A nanobody against the HicA toxin of Dyadobacter

The target is HicA, the toxin of a toxin-antitoxin pair from Dyadobacter. Its binding site spans several strands, the neighbouring loops and one side of a helix. All structures and binding outcomes here are computational estimates, not measurements.

Target sequence: MKARKSKDIQKALQKQGFESFTEKDHHQLHYLVVDGKKQAIFTYVGKAPLSPELMDTLSGQLQLSEEKMAESFFSGRLNPEKYVGMLREKEIIG

Starting nanobody: QVQLVETGGGLVQAGGSLRLSCVASGGLSDDLFVGWFRQAPGKERDFVAGIALRSGETYYQDSVKGRFTISRDNAKNTVYLQMNSLKPEDTAVYYCKAQAGVSADNPENYNVWGRGTLVTVSS

The predicted pose of the binder on its target:
């Protein structure tokens, strides 16, 4: 995985339908919302830039097992319908 | 490595209350997000409530807000879910999940589920 800044990670998550909380914590909670319902997909991420190794860890939390799809997700090029469709195909969400 | 065990499930009448416990054998560090999820037969696991252990901030699914309360007891390495005003639609297996933060300060990452505890709400 390519290393990324916190701002770029947050933009990618928001594009894919994640909501973010910037509470008192050094970590930000992001959770997927589909049709107004909070889904069982969460990531809890620090505000510092992530190394390639930490980006692999984050991709795992997002159920992104293929590096091509993960890179498309974080570059902002992945169609949100494709991400949600993948989660439904894997029966992770309804 | 953290292991999670849920307790407190059972059969309860509609309008009743139950308190679920999620006990962590390896301890609960402040860099964890701990959540309760539930799965009714034939459905996916749904989010119920969560707590960010460092800040103490809590999150709820709209359908349980005002009826359920998530809380922590550091001395017991336990996260609780107090469930009040229970309805038949709350019937499910309830799971707890612990997830560590992804950061340069904490390279370890936990993504751990408990085994679940059954809650049955009868009319």
């Amino acid at each position: 995985m390519k290393a990324r800044k916190s701002k770029d990670i947050q933009k990618a998550l928001q594009k894919q339908g994640f909501e973010s909380f910037t509470e008192k914590d050094h970590h930000q909670l992001h959770y997927l919302v589909v049709d107004g319902k909070k889904q069982a997909i969460f990531t809890y991420v620090g505000k510092a830039p992530l190394s390639p190794e930490l980006m692999d860890t984050l991709s795992g939390q997002l159920q992104l097992s293929e590096e091509k799809m993960a890179e498309s997700f974080f570059s902002g090029r992945l169609n949100p319908e494709k991400y949600v469709g993948m989660l439904r195909e894997k029966e992770i969400i309804g | 490595q953290v292991q999670l065990v849920e307790t407190g499930g059972g059969l309860v009448q509609a309008g009743g209350s139950l308190r679920l416990s999620c006990v962590a054998s390896g301890g609960l560090s402040d860099d964890l997000f701990v959540g309760w999820f539930r799965q009714a037969p034939g459905k996916e696991r749904d989010f119920v409530a969560g707590i960010a252990l460092r800040s103490g901030e809590t999150y709820y699914q709209d359908s349980v807000k005002g009826r359920f309360t998530i809380s922590r007891d550091n001395a017991k390495n336990t996260v609780y879910l107090q469930m009040n005003s229970l309805k038949p639609e709350d019937t499910a297996v309830y799971y707890c999940k612990a997830q560590a933060g992804v950061s340069a300060d904490n390279p370890e990452n936990y993504n751990v589920w408990g085994r679940g505890t059954l809650v049955t709400v009868s009319s």

Numbering runs sequentially along each chain, without an antibody scheme. The nanobody's CDR1 and CDR2 meet the target's strands, its CDR3 runs along target Tyr44 to Gly46 beside the helix, and its framework reaches the loop around target Lys37. Every mutation is in the nanobody, and each mutant is compared with the template, the best design so far.

The first mutant combines p.Glu57Asp in CDR2 with p.Asn109Asp in CDR3. Glu57 lies against target Glu23, a like charge, and hydrogen-bonds to the target's Lys24 backbone; Asn109 touches target Thr57. Predicted affinity falls. The shorter Asp57 keeps the charge but loses the packing and hydrogen bond, probably a poor trade, and Asp109 has no stable contact.

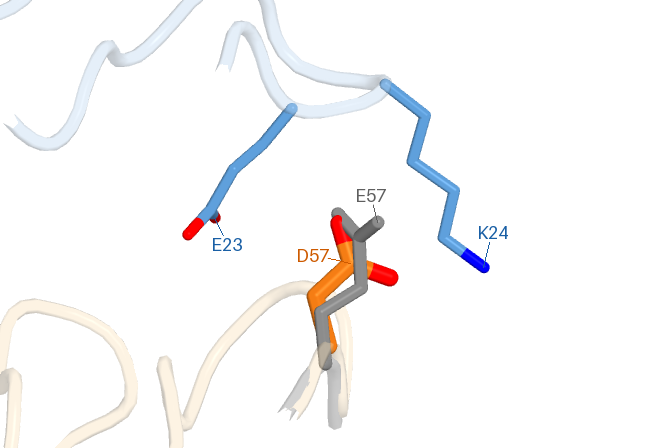
The p.Glu57Asp mutation by target Glu23 and Lys24, with the old side chain gray, the new one orange and target residues blue. Each close-up shows one of several predicted models, with close polar atoms joined by dashes; the text follows the consensus of the predictions, so the two can differ.

Next come p.Gly101Val and p.Ala104Pro, both in CDR3. Gly101 only grazes target His27 and Tyr44, and Ala104 just reaches target Leu54. Predicted affinity rises sharply, and this becomes the template. Val101 packs against target His27, Tyr44 and Val45, and Pro104 against target Ala48 and Leu54. Both add nonpolar contact and may stiffen the loop, though their contributions cannot be separated.

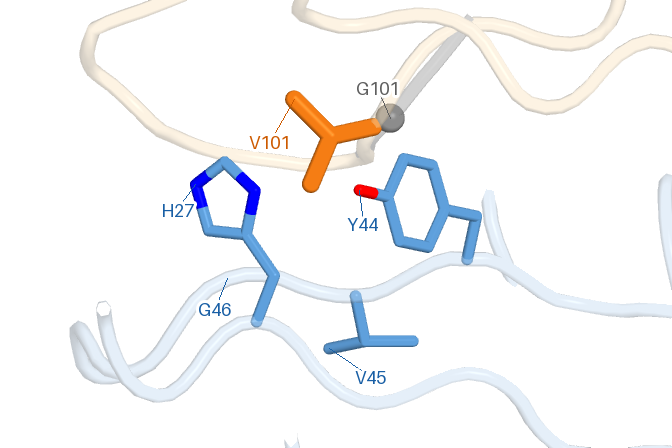
The p.Gly101Val mutation among target His27, Tyr44, Val45 and Gly46.

Still in CDR3, p.Gln99Pro is paired with p.Ala100Ser. Gln99 hydrogen-bonds to the target's Phe42 backbone and Gln61, while Ala100 skims target Tyr44 and Gln61. The calculation strongly disfavors this mutant and finds no reliable binding mode. Proline cannot supply glutamine's hydrogen bonds and might distort the loop.

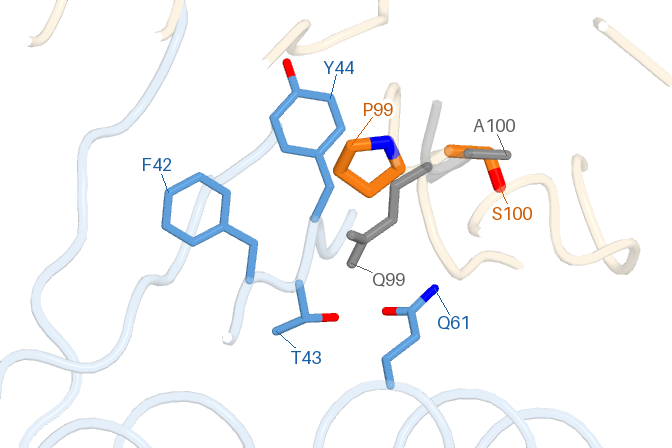
The p.Gln99Pro and p.Ala100Ser mutations near target Phe42, Thr43, Tyr44 and Gln61.

With p.Phe33Ile and p.Ser55Arg, attention moves to CDR1 and CDR2. Phe33 sits against target Leu29, Phe42 and Tyr44, and Ser55 hydrogen-bonds to target Glu23. The result is a much poorer predicted binder. Ile33 misses target Phe42, and Arg55 forms no salt bridge to that glutamate, merely brushing target Lys24. These losses seem to outweigh a new salt bridge from nanobody Asp62 to target Lys38.

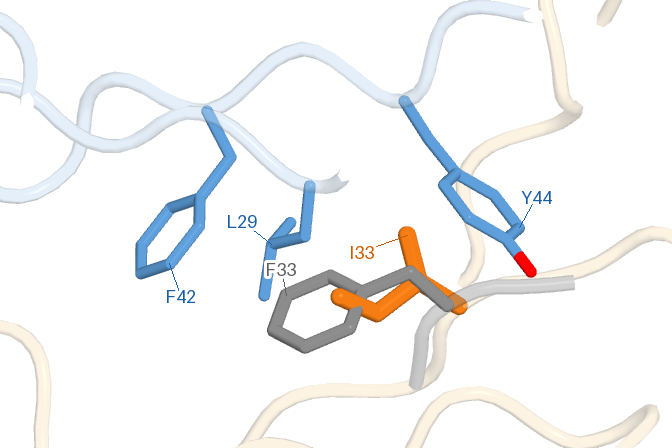
The p.Phe33Ile mutation facing target Leu29, Phe42 and Tyr44.

The following mutant carries p.Arg54Thr and p.Val102Thr. Arg54 in CDR2 forms a salt bridge with target Asp25. Val102 pairs backbone to backbone with target Tyr44 and Gly46 and packs against target Leu50, Leu54 and Thr57. Predicted affinity falls steeply. Both threonines find hydrogen bonds, but the salt bridge, the bond to target Gly46 and some packing disappear. A hydroxyl probably suits this leucine-lined spot poorly.

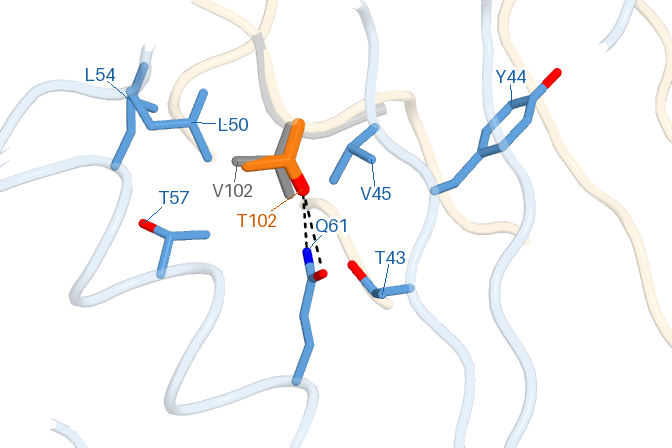
The p.Val102Thr mutation with target Tyr44, Leu50, Leu54, Thr57 and Gln61.

In p.Phe33Met with p.Ala52Ile, the ring on target Leu29, Phe42 and Tyr44 is replaced, as is a CDR2 alanine that hardly reaches target Glu23 and Tyr44. This is a poorer predicted binder. Met33 keeps all three partners and Ile52 packs against target Phe21, Glu23, Leu29 and Tyr44, so the contacts offer no explanation. Perhaps the aromatic ring matters, or isoleucine crowds the site.

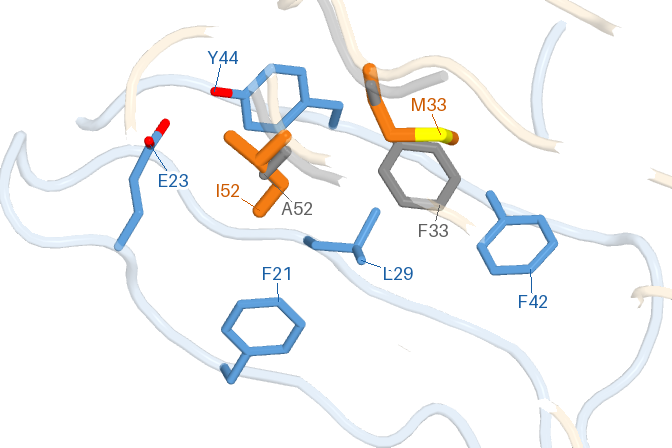
The p.Phe33Met and p.Ala52Ile mutations against target Phe21, Glu23, Leu29, Phe42 and Tyr44.

Then p.Leu32Lys and p.Val101Asn change a CDR1 leucine that grazes target Tyr44 and the valine on target His27, Tyr44 and Val45. The calculation disfavors the pair heavily. Lys32 stays marginal. Asn101 hydrogen-bonds to target His27 but leaves Val45, and nanobody Val102 loses its bond to target Gly46, suggesting that nonpolar packing helps seat this backbone.

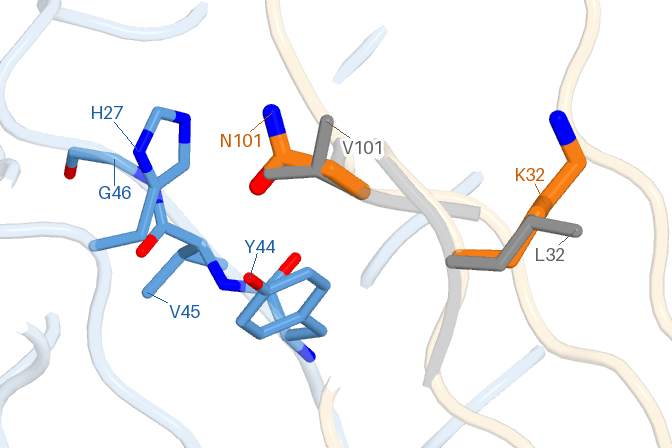
The p.Val101Asn and p.Leu32Lys mutations near target His27, Tyr44, Val45 and Gly46.

Further along CDR3 are p.Ser103Thr and p.Pro104Gly. Ser103 lightly touches target Gly46, Leu50 and Leu54, and Pro104 rests on target Ala48 and Leu54. Predicted affinity falls. Thr103 remains peripheral and Gly104 gives up the packing, so losing proline's contact and rigidity is the likelier cause.

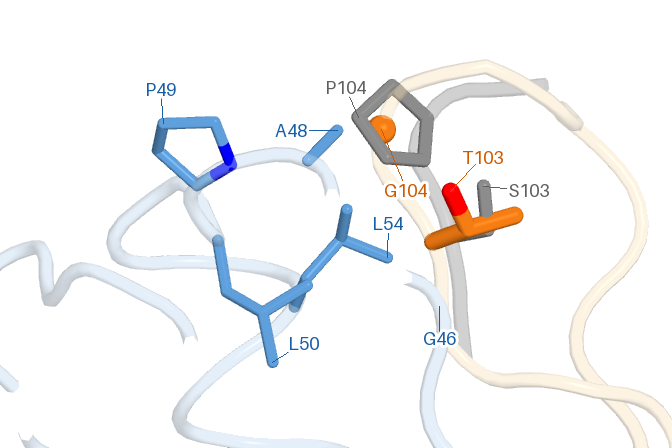
The p.Pro104Gly and p.Ser103Thr mutations beside target Gly46, Ala48, Leu50 and Leu54.

Now p.Phe33Ile returns with p.Gln99Ile, altering the ring on target Leu29, Phe42 and Tyr44 and the glutamine bonded to target Phe42 and Gln61. The mutant is disfavored by the calculation. Ile99 still touches target Gln61 but makes neither hydrogen bond, and Ile33 again misses target Phe42. Either loss could be responsible.

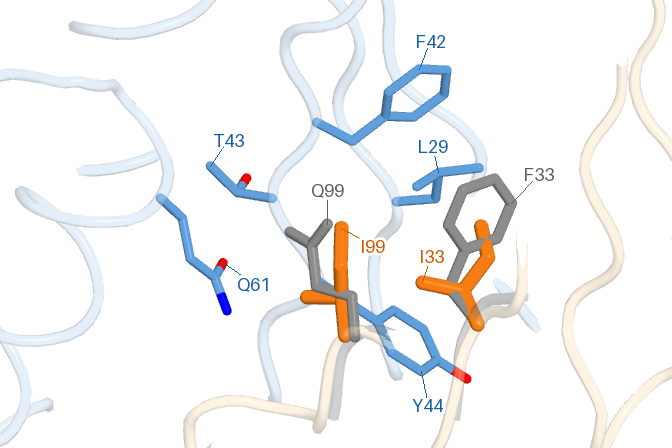
The p.Gln99Ile and p.Phe33Ile mutations with target Leu29, Phe42, Tyr44 and Gln61.

Another mutant joins p.Ser55Gly to p.Ala100Asn. Ser55 bonds to target Glu23 through both backbone and side chain, whereas Ala100 only skims target Tyr44 and Gln61. It is a poorer predicted binder. Asn100 adds little and Gly55 lets go of the target, which points to the serine's bonds as useful.

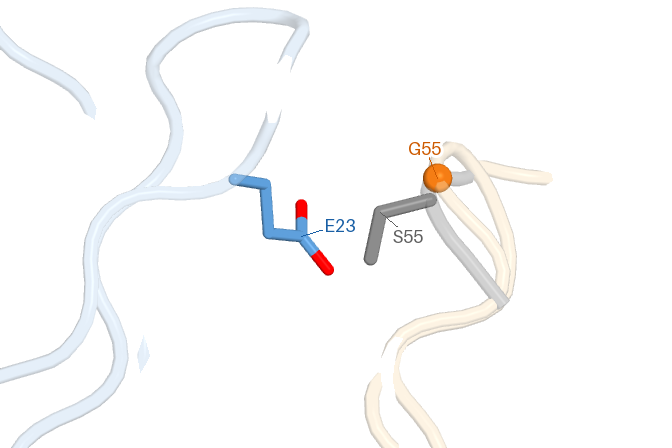
The p.Ser55Gly mutation opposite target Glu23.

For p.Asp31Tyr and p.Glu57Pro, the original residues are a CDR1 aspartate at the fringe of target His27 and Tyr44 and a glutamate now resting on target Phe21. Predicted affinity falls a long way. Pro57 keeps that contact and Tyr31 finds no steady partner. Nanobody Val102 loses both backbone bonds to the target, so the mutations may shift how the whole nanobody sits.

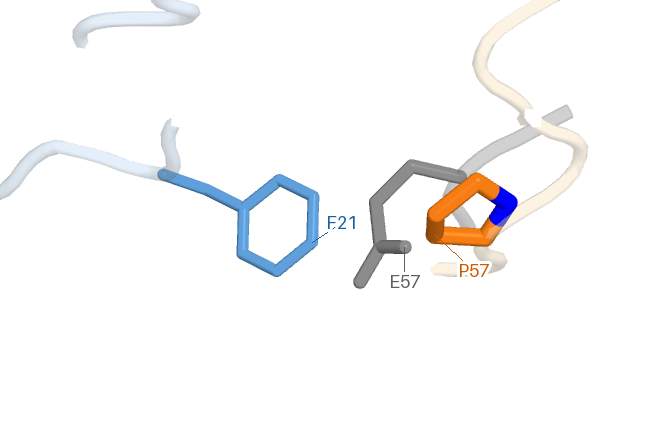
The p.Glu57Pro mutation next to target Phe21.

Back in CDR3, p.Ala100Arg accompanies p.Val102Leu. Ala100 has only glancing contacts, and Val102 holds the target backbone while touching target Leu50, Leu54 and Thr57. The calculation favors this mutant, making it the template. Leu102 preserves both backbone bonds and packs against target Thr57 and Leu58. Since Arg100 merely brushes target Tyr44, leucine's longer reach toward the helix is the more plausible source of the gain.

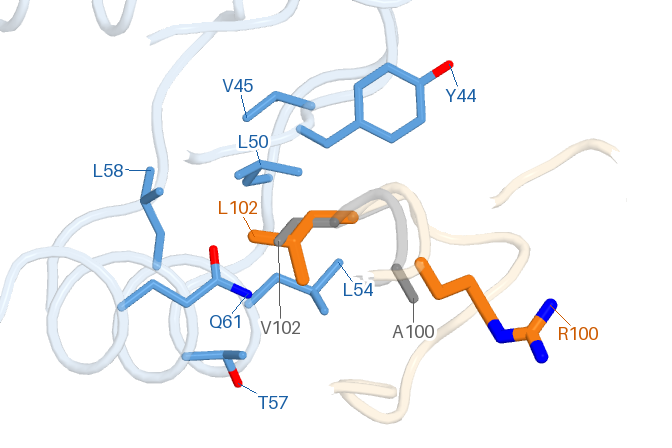
The p.Val102Leu and p.Ala100Arg mutations with target Tyr44, Leu50, Leu54, Thr57 and Leu58.

Two aromatics arrive with p.Arg54Tyr and p.Val101Phe, replacing the arginine paired with target Asp25 and the valine on target His27, Tyr44 and Val45. This is a far poorer predicted binder. Both rings touch more of the target, but the salt bridge gives way to a hydrogen bond, and nanobody Leu102 loses its bond to target Gly46. Phenylalanine may be too bulky to let the backbones meet fully.

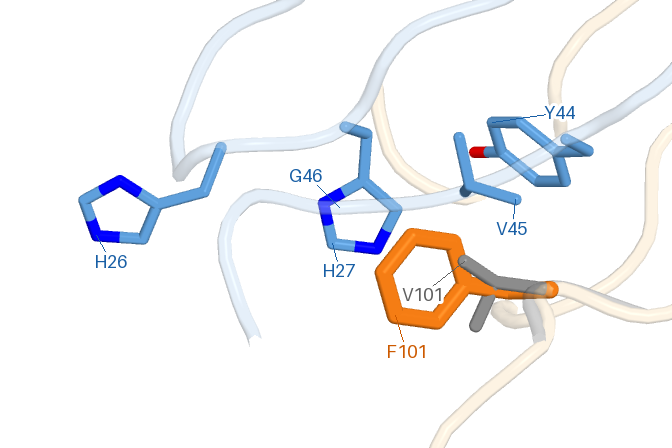
The p.Val101Phe mutation with target His26, His27, Tyr44, Val45 and Gly46.

The pair p.Val101Ile and p.Leu102Val moves a carbon between neighbours, Val101 on target His27, Tyr44 and Val45, and Leu102 on target Thr57 and Leu58. Predicted affinity falls markedly. Ile101 keeps the same partners and the backbone bonds survive, but Val102 packs on target Val45, Leu50 and Leu54 instead. Lost reach to target Leu58 may matter, although nanobody Arg54 also stops packing on target Asp25.

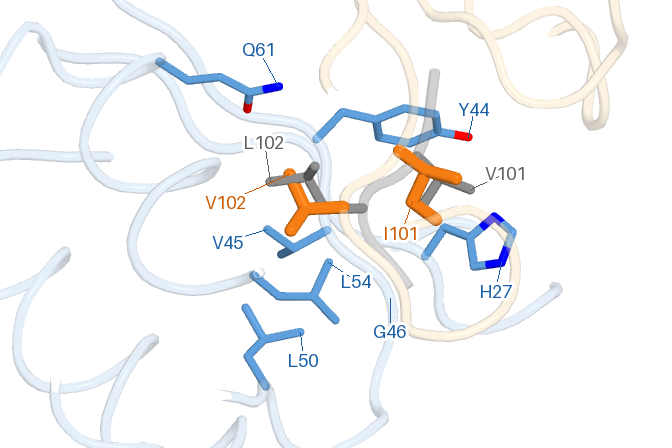
The p.Leu102Val and p.Val101Ile mutations among target His27, Tyr44, Val45, Leu50 and Leu54.

Here p.Val101Ile is combined with p.Ser103Asp, changing the same valine and a serine that grazes target Leu50 and Leu54. Predicted affinity is essentially unchanged, and the template stays. Ile101 adds target Gly46 to valine's partners, and Asp103 remains at the margin. Isoleucine thus appears tolerated, which implicates p.Leu102Val in the previous drop.

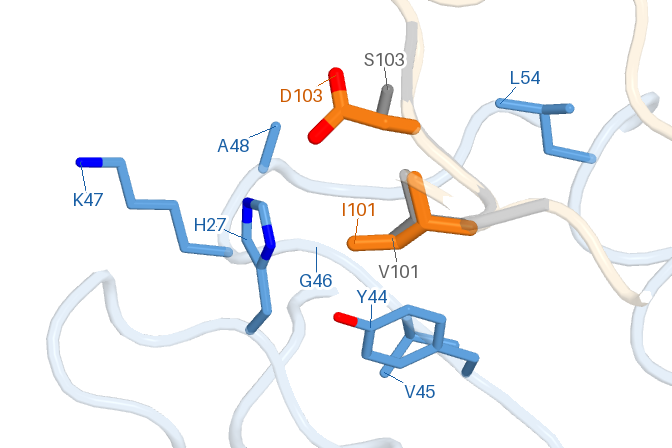
The p.Val101Ile and p.Ser103Asp mutations near target His27, Tyr44, Val45, Gly46 and Leu54.

With p.Gln99Glu and p.Leu102Val, the residues replaced are the glutamine bonded to target Phe42 and Gln61 and the leucine on target Thr57 and Leu58. The mutant is strongly disfavored by the calculation, with no dependable placement on the target. Glutamate cannot donate a hydrogen bond to a backbone carbonyl, which may compound the effect of shortening the leucine.

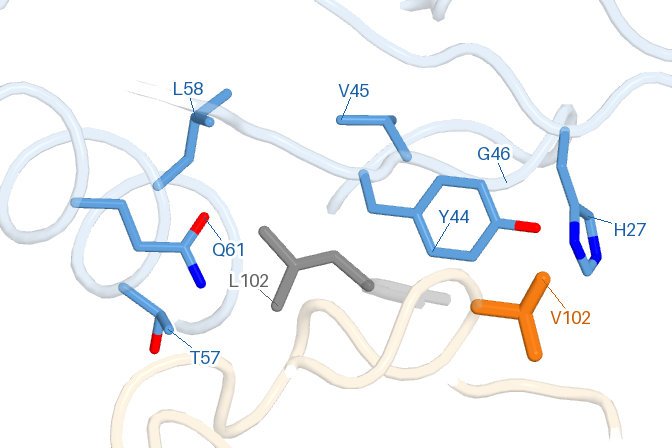
The p.Leu102Val mutation, laid onto the template's pose, with target Tyr44, Gly46, Thr57 and Leu58.

Next, p.Gly56Ser in CDR2 and p.Asn111Thr in CDR3 alter two residues without stable target contacts. This is a better predicted binder and takes over as the template. Ser56 remains clear of the target, Thr111 just reaches target Gln61, and nanobody Leu102 picks up target Leu50. Such small changes hardly explain the gain, which may come from loop conformation.

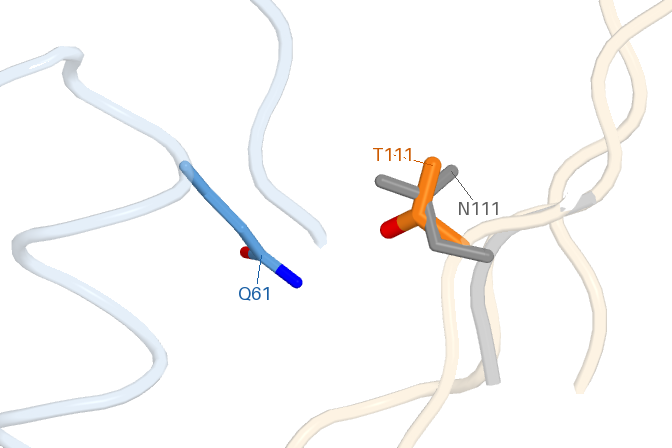
The p.Asn111Thr mutation near target Gln61.

In p.Ala52Gly with p.Thr111Ile, the alanine being replaced packs on target Tyr44 and the threonine grazes target Gln61. The calculation shows no real preference, so the template is kept. Ile111 packs against target Gln61, while Gly52 loosens its contact and nanobody Gln99 loses its bond to that glutamine. Gains and losses may cancel.

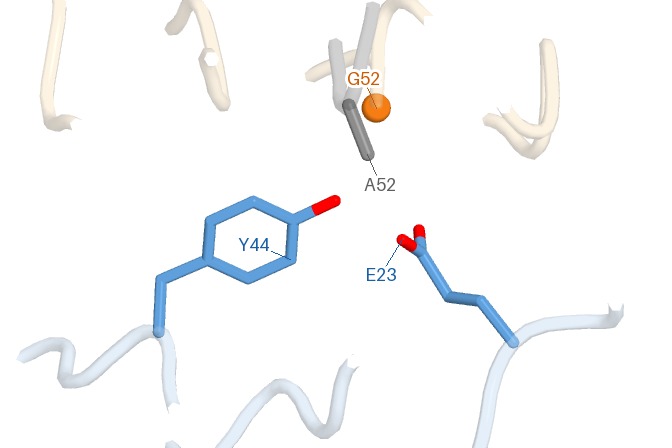
The p.Ala52Gly mutation beside target Glu23 and Tyr44.

The best design therefore carries p.Gly56Ser, p.Ala100Arg, p.Gly101Val, p.Val102Leu, p.Ala104Pro and p.Asn111Thr. It is a far better predicted binder than the starting nanobody, with a confidently modelled interface.

Final nanobody: QVQLVETGGGLVQAGGSLRLSCVASGGLSDDLFVGWFRQAPGKERDFVAGIALRSSETYYQDSVKGRFTISRDNAKNTVYLQMNSLKPEDTAVYYCKAQRVLSPDNPENYTVWGRGTLVTVSS

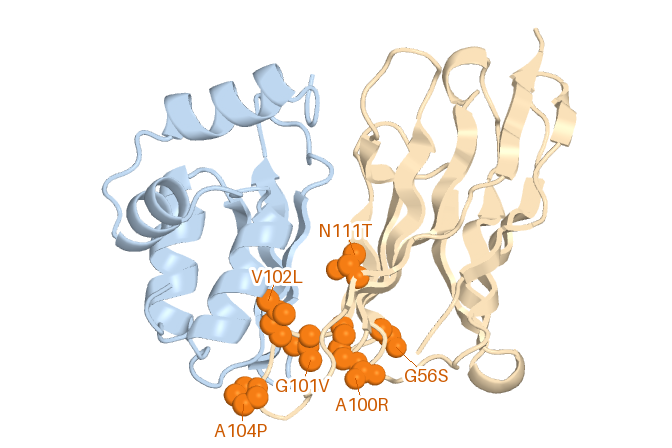
The final complex, with the target pale blue, the nanobody pale orange and side chains that differ from the start as orange spheres.

Against this target, the predictions favor a CDR3 that pairs its backbone with target Tyr44 and Gly46 and surrounds those bonds with well-sized nonpolar side chains. That means valine or isoleucine at nanobody position 101 against target His27, Tyr44 and Val45, leucine at 102 reaching target Leu58, and proline at 104 on target Ala48 and Leu54. They also favor keeping nanobody Phe33 on target Leu29, Phe42 and Tyr44, Gln99 bonded to the target's Phe42 backbone, Arg54 at target Asp25 and Ser55 at target Glu23. The framework, never varied, adds Phe37 and Phe47 on target Phe42 and Asp46 paired with target Lys37.

Because mutations came in pairs, individual preferences remain inferences. The calculation disfavors mutants with polar side chains at nanobody positions 101 or 102, an aromatic at 101, glycine at 104, or any tested replacement of Phe33 or Gln99. Above all, avoid disturbing the backbone pairing: every mutant modelled without the bond to target Gly46 is a much poorer predicted binder, whatever contacts it gains.